The target is a DUF4440 domain-containing protein from Pseudomonadota.

Target sequence: MTLQALQAAVADLNLRWDAAFNRGDAAALAALYDEQGAVLPAGGNAALGSAQIEALFAGAIDQGLHNHRIEQHAVIGDSEVATQRGRWSAQANGEGGLQTFSGHLTMVYRRQPDRSWRLITHIWN

Starting nanobody, numbered sequentially along the chain: DVQLVESGGGLVQPGGSLRLSCAASGFTFSDYVMGWFRQAPGKEREFIGAISSLIFLTFYAVSVKGRFTISRDNSKNTLYLQMNSLRPEDTAVYYCAAGKGKQLSNRNADYWGQGTLVTVSS

The predicted pose of the binder on its target:
Amino acid sequence: MTLQALQAAVADLNLRWDAAFNRGDAAALAALYDEQGAVLPAGGNAALGSAQIEALFAGAIDQGLHNHRIEQHAVIGDSEVATQRGRWSAQANGEGGLQTFSGHLTMVYRRQPDRSWRLITHIWN
Amino acid sequence: DVQLVESGGGLVQPGGSLRLSCAASGFTFSDYVMGWFRQAPGKEREFIGAISSLIFLTFYAVSVKGRFTISRDNSKNTLYLQMNSLRPEDTAVYYCAAGKGKQLSNRNADYWGQGTLVTVSS
């Protein structure tokens, strides 16, 4: 697998991630992760496994987080395991008005037998 | 039996700093959005800021953004407010609040503390 092909595959996953989040579909978001995947947020508890990951993102959506965007900066890996380094941004309305949140992220993917990719680790600051 | 107990209030000079704490008990702290409100004499209670339960998103009123910092420690069931660059108009009773929901406001907070007085005066 070429680096260009890997970069394109990760870019497609980023678009699918953002689309699922931005339409409020926490179940579709959780489906992008391995059944035993892990999400490590900047604060709060880690979400381990599909049910906890779905609940974490459903809660973030319920708290008004929207307009999520992933910026892909670097991708490394091979045909079996890949990782990206990037940034994220999102918005939420509070009593004080619209706020923008952003930070760095790292995502790790594992290739599936059907040639698709699933997230196994996702951490951000 | 739910309790929110604020501490750390007092007299401070303009430009000074103060750190407030809110000790919580009687509910699952990590499930709640936590926030700070204040009420100056003769005024309505106003929102200062909040910190979300799951991923610790912080929200601030325009009047305090950049000067105040909200944080929480779920292992200690404690909410904090770091106040820097204090001004006389920050003089108020400061209240801790907790809510289960999307946003914390005067109308939808589930629990309130008794308040702690902060006086900013030379």
């Amino acid at each position: 697998m070429t680096l260009q092909a890997l970069q394109a595959a990760v870019a497609d996953l980023n678009l699918r991630w953002d689309a699922a989040f931005n339409r409020g579909d926490a179940a579709a978001l959780a489906a992008l992760y391995d059944e035993q995947g892990a999400v490590l947020p900047a604060g709060g508890n880690a979400a381990l496994g599909s049910a906890q990951i779905e609940a974490l993102f459903a809660g973030a959506i319920d708290q008004g987080l929207h307009n999520h965007r992933i910026e892909q900066h670097a991708v490394i890996g091979d045909s079996e395991v890949a990782t990206q380094r990037g940034r994220w941004s999102a918005q939420a309305n509070g009593e004080g008005g619209l706020q923008t949140f952003s930070g760095h992220l790292t995502m790790v993917y594992r290739r599936q037998p059907d040639r698709s990719w699933r997230l196994i680790t996702h951490i951000w600051n | 039996d739910v309790q929110l107990v604020e501490s750390g209030g007092g007299l401070v000079q303009p430009g000074g700093s103060l750190r407030l704490s809110c000790a919580a008990s009687g509910f699952t702290f990590s499930d709640y959005v936590m926030g700070w409100f204040r009420q100056a004499p003769g005024k309505e209670r106003e929102f200062i800021g909040a910190i979300s339960s799951l991923i610790f998103l912080t929200f601030y009123a325009v009047s305090v953004k950049g000067r105040f910092t909200i944080s929480r420690d779920n292992s200690k069931n404690t909410l904090y407010l770091q106040m820097n660059s204090l001004r006389p108009e920050d003089t108020a009773v400061y209240y801790c609040a907790a809510g289960k929901g999307k946003q914390l406001s005067n109308r939808n907070a589930d629990y309130w503390g008794q308040g702690t007085l902060v006086t900013v005066s030379s």

All structures and outcomes below are computed predictions, plausible but never checked by measurement.

It would seem that I55V with K102F leaves predicted affinity far lower than that of the starting design, our first template. The binder's I55, in CDR2, sits against target P41, L56 and W124, while its K102, in CDR3, lies against target D62. The variant has no reliably modelled position. Valine may underfill the hydrophobic patch, and phenylalanine may be a poor partner for an acid, but this design cannot separate the two.

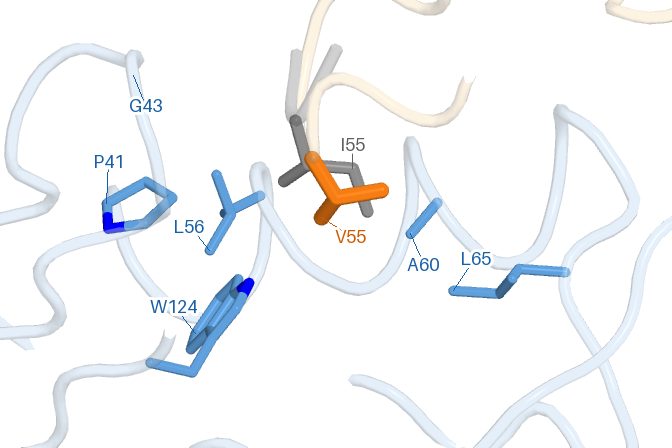
I55V, with the old side chain gray, the new one orange, and target P41, G43, L56, A60, L65 and W124 blue. Here and below, any dashes link polar atoms that lie close in one sampled model; only those that persist from model to model count as bonds in the text.

The binder with T58K and G101R is predicted to outbind the template. Its CDR2 position 58 only grazes target Q99 and F101 either way. In CDR3, G101 brushes target Q63, whereas R101 rests against target D62, and the binder's Q103 gains contact with target G94. A positive side chain near an aspartate could help, though neither replacement is tested alone. Both enter the template.

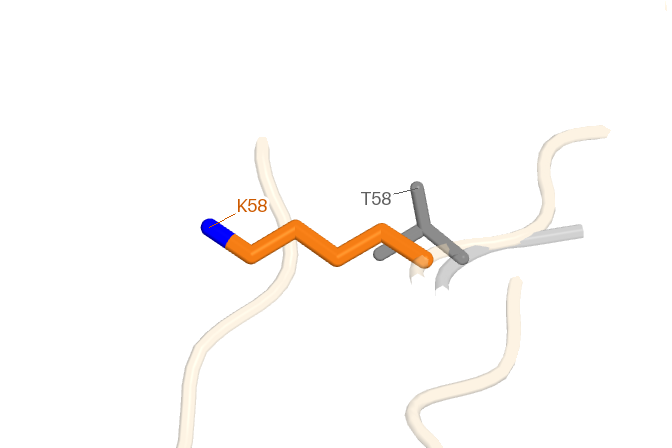
T58K, with no target residue near enough to draw.

Given F56G and Q103A, the binder is now expected to bind far less readily. In the template, its F56 (CDR2) covers target G43 and G44, and its Q103 lies along target N93 and G94, hydrogen-bonding to the N93 backbone. Both replacements strip away the contacting groups, which may be why no convincing complex emerges.

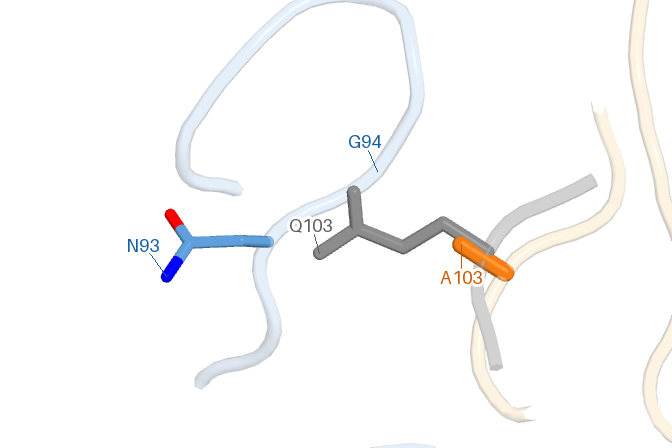
Q103A beside target N93 and G94.

Here L54N is examined, and predicted binding is greatly diminished by it. The binder's L54, in CDR2, leans on target L56 and G59, while the asparagine variant cannot be placed with confidence. The two side chains are similar in size, so the likely problem is putting a polar amide against a nonpolar stretch of helix.

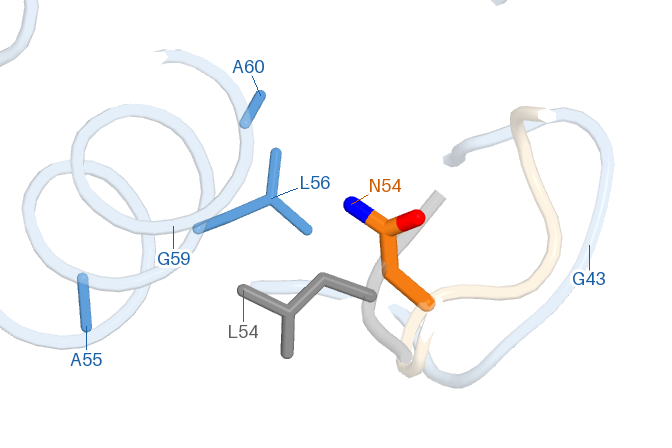
L54N laid onto the template's pose, with target G43, A55, L56, G59 and A60.

Within the binder, the F56D and L104F changes sharply decrease predicted affinity. The template's F56 lies over target G43 and G44, and its L104, in CDR3, only skims target E95. The variant's docking is uncertain. Glycines expose flat backbone that should suit a ring better than a carboxylate, but the extra bulk at 104 could also be responsible.

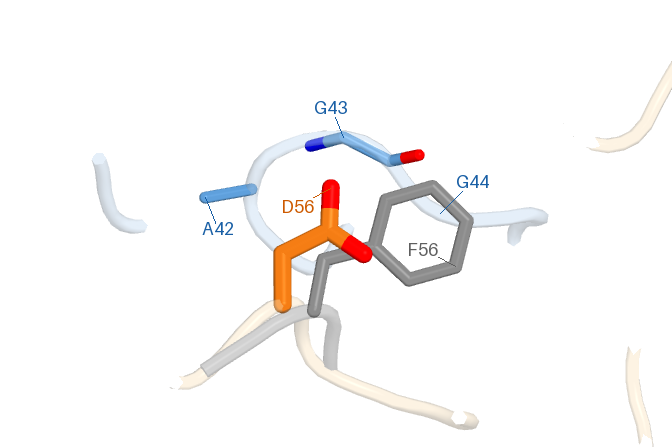
F56D beside target A42, G43 and G44.

It would seem that S52H leaves modelled affinity lower. This CDR2 serine hardly reaches target Q63, whereas histidine presses against it and forms a hydrogen bond. Elsewhere, however, binder I55 loses target P41, and binder Q103 loses both its bond to target N93 and its contact with G94. The larger ring may gain its local interaction by nudging the surrounding loops out of place.

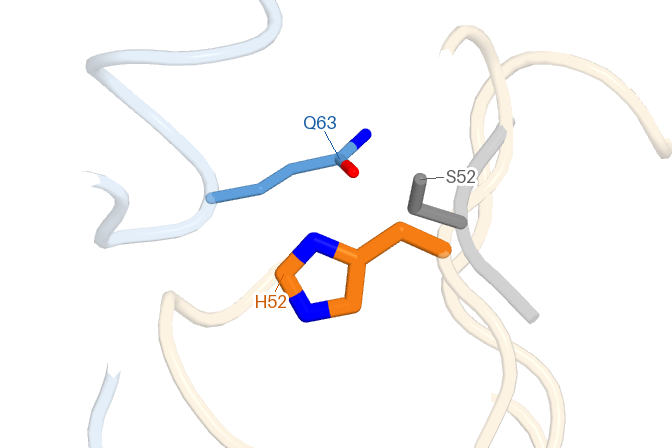
S52H beside target Q63.

The binder with V33N is expected to outbind the template. This CDR1 position makes only glancing contact with target Q63 before and after, so the contacts don't explain the gain. An amide may simply be a more suitable neighbour for glutamine than valine is. N33 joins the template.

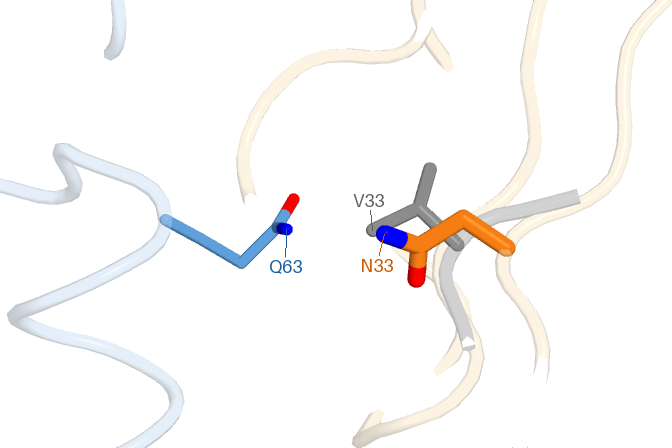
V33N beside target Q63.

Carrying F56G alone, the binder is now predicted to bind less readily. The ring's contact with target G43 and G44 gives way to a hydrogen bond between the binder's backbone and that of G43, apparently an inadequate substitute. The loss is smaller than with F56G and Q103A together, suggesting that the binder's Q103 matters too, although the template has since changed.

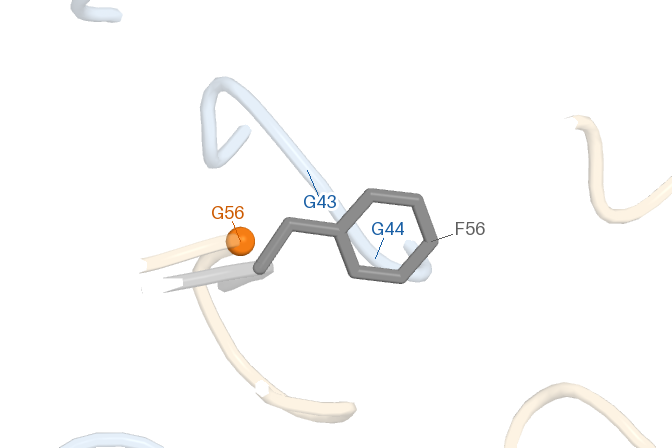
F56G beside target G43 and G44.

Here R101Q is examined, and computed binding is essentially unaffected. In the current template, the binder's R101 merely brushes target Q63, and glutamine finds no lasting contact. The arginine's earlier contact with target D62 therefore looks dispensable. With nothing gained, the template keeps R101.

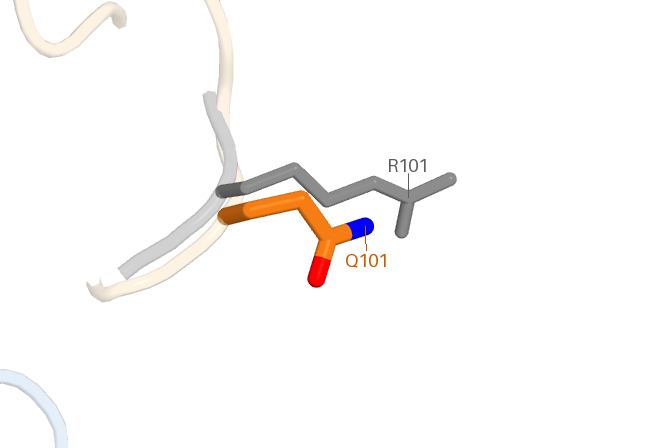
R101Q, with no target residue close enough to show.

Within the binder, the I55L change does not appreciably alter predicted affinity. Leucine keeps isoleucine's contacts with target P41, L56 and W124 and adds A60. The patch seems to accept either shape of this hydrophobic side chain, and an added contact need not mean a better design. I55 stays.

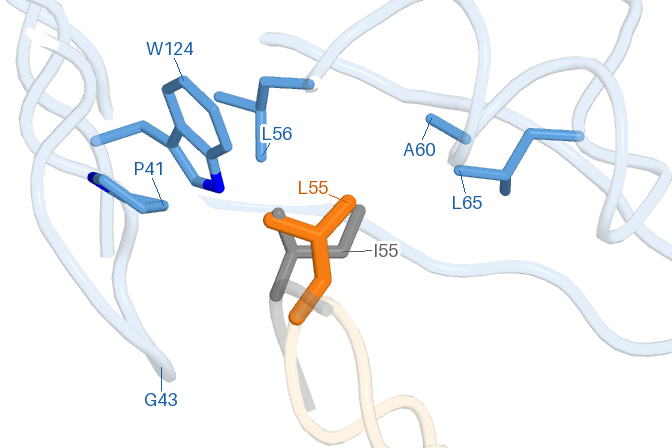
I55L among target P41, G43, L56, A60, L65 and W124.

It would seem that I55R leaves predicted affinity far lower. Where isoleucine nestles against target P41, L56 and W124, arginine yields no dependable binding arrangement. Burying a long, charged side chain among nonpolar residues is probably costly, which fits with leucine being tolerated here.

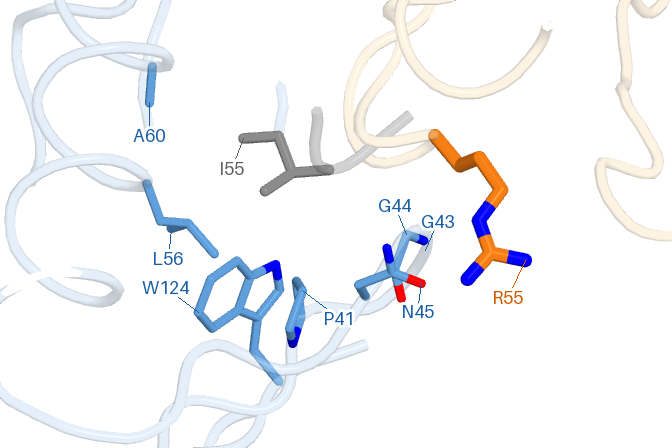
I55R laid onto the template's pose, with target P41, G43, G44, N45, L56, A60 and W124.

The binder with F59N and S105R is predicted to underperform the template by a wide margin. Its F59, in CDR2, spans target A92, G94, Q99 and F101, while its S105, in CDR3, just reaches target E95. The variant has no trustworthy fit. Losing the broad aromatic contact with the target's strands is the likelier cause, but arginine at 105 may contribute.

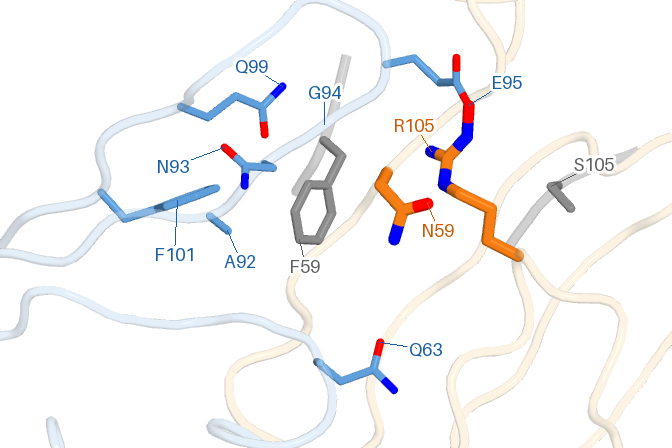
F59N and S105R with target Q63, A92, N93, G94, E95, Q99 and F101.

With L57Y, the binder is now expected to bind much less readily. Its L57, in CDR2, fits against target L65 and F101, and with tyrosine the model cannot settle on a placement. This nonpolar spot may lack room for a ring, or a partner for its hydroxyl.

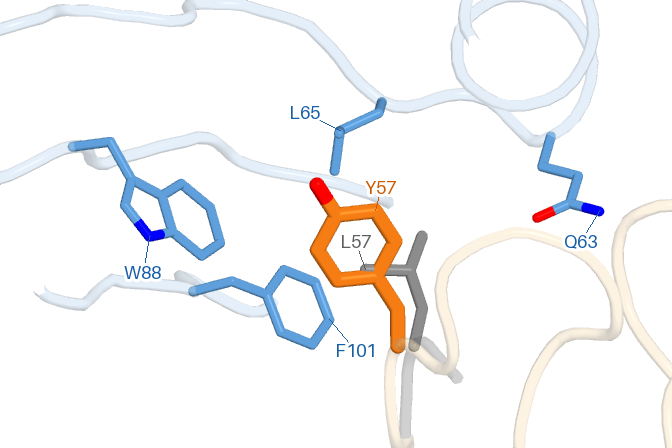
L57Y among target Q63, L65, W88 and F101.

Here S105T is examined, and predicted binding is enhanced by it. Serine grazes target E95 and threonine has no steady target contact, so the effect looks indirect, perhaps through the shape of CDR3. Binder L57 and Q103 now rest against target Q63, and binder K102 trades packing against target D62 for a backbone hydrogen bond to it. The binder's framework Y60 loses its backbone bond to target Q99. T105 enters the template.

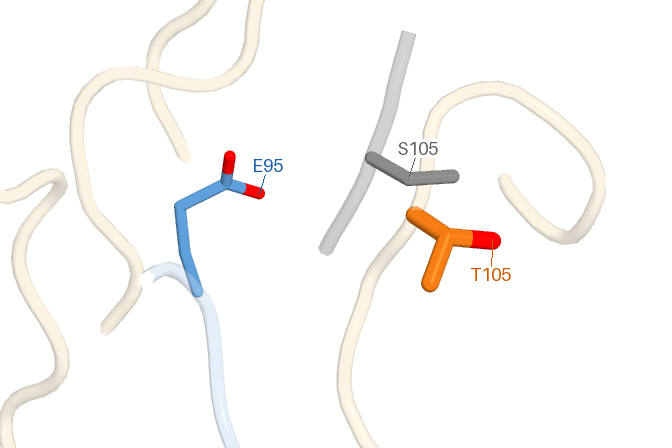
S105T beside target E95.

Within the binder, the L54S and Q103L changes greatly decrease modelled affinity. Its L54 sits against target L56, but serine only skims that region. Its Q103 hydrogen-bonds to the backbone of target Q63 and N93, which a leucine side chain cannot do. Binder L57 also loses target Q63, and binder K102 loses its backbone bond and salt bridge to target D62. Either replacement could be loosening the wider interface.

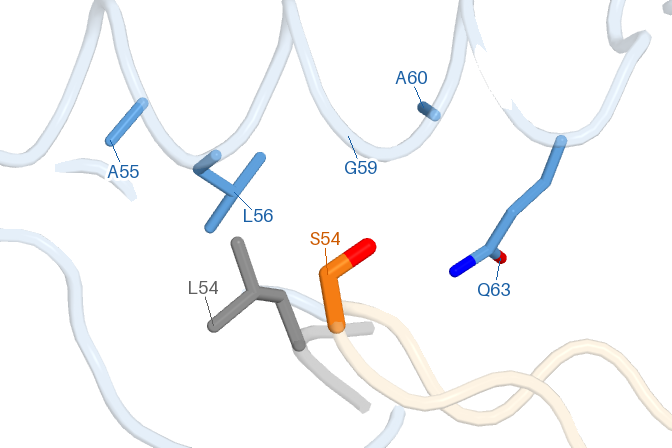
L54S beside target A55, L56, G59, A60 and Q63.

It would seem that K102N leaves expected affinity far lower. The template's K102 forms a salt bridge with target D62 and backbone hydrogen bonds to D62 and Q63, while the variant gives no credible docked structure. Asparagine is shorter and neutral, so losing the charge pair is a plausible cause, consistent with the earlier design containing K102F.

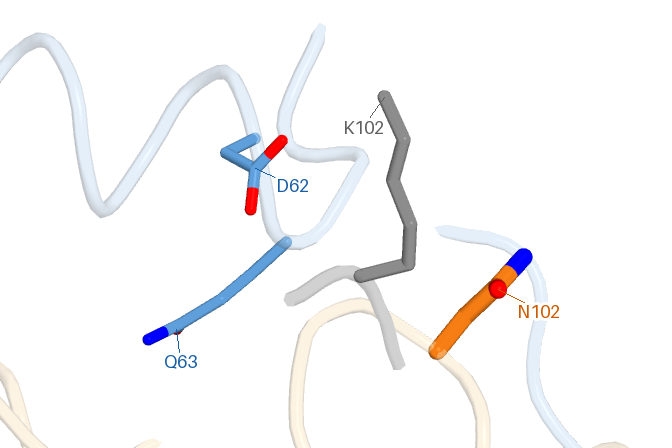
K102N beside target D62 and Q63.

The best design overall carries V33N, T58K, G101R and S105T. It is predicted to bind far better than the start, and its interface is modelled with confidence.

Its sequence: DVQLVESGGGLVQPGGSLRLSCAASGFTFSDYNMGWFRQAPGKEREFIGAISSLIFLKFYAVSVKGRFTISRDNSKNTLYLQMNSLRPEDTAVYYCAAGKRKQLTNRNADYWGQGTLVTVSS

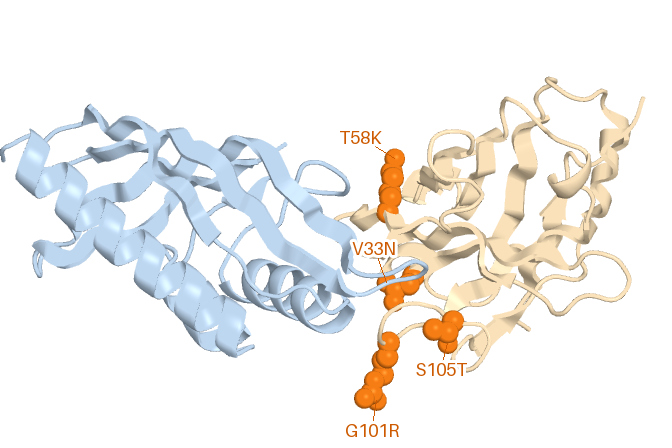
The whole final complex, with the target pale blue, the binder pale orange, and side chains that differ from the start as orange spheres.

For this target, the predictions favor a hydrophobic CDR2 alongside a polar CDR3. In the binder's CDR2, that means leucine at 54 against target L56, isoleucine or leucine at 55 against target P41, L56 and W124, and phenylalanine at 56 over target G43 and G44. It also means leucine at 57 against target L65 and F101, and probably phenylalanine at 59 against target A92 and F101, although 59 is only changed as part of a pair.

In CDR3, they favor lysine at 102 to pair with target D62 and, again on paired evidence, glutamine at 103 to bond with the target backbone. Around the edges, they prefer threonine at 105 and asparagine at CDR1 position 33, which hydrogen-bonds to target Q63 in the final model. The binder's K58 and R101 help as a pair, though glutamine serves about as well at 101.

The replacements to avoid in the binder are polar or charged residues at 54 and 55, removal of the ring at 56, bulkier side chains at 52 and 57, and loss of the positive charge at 102.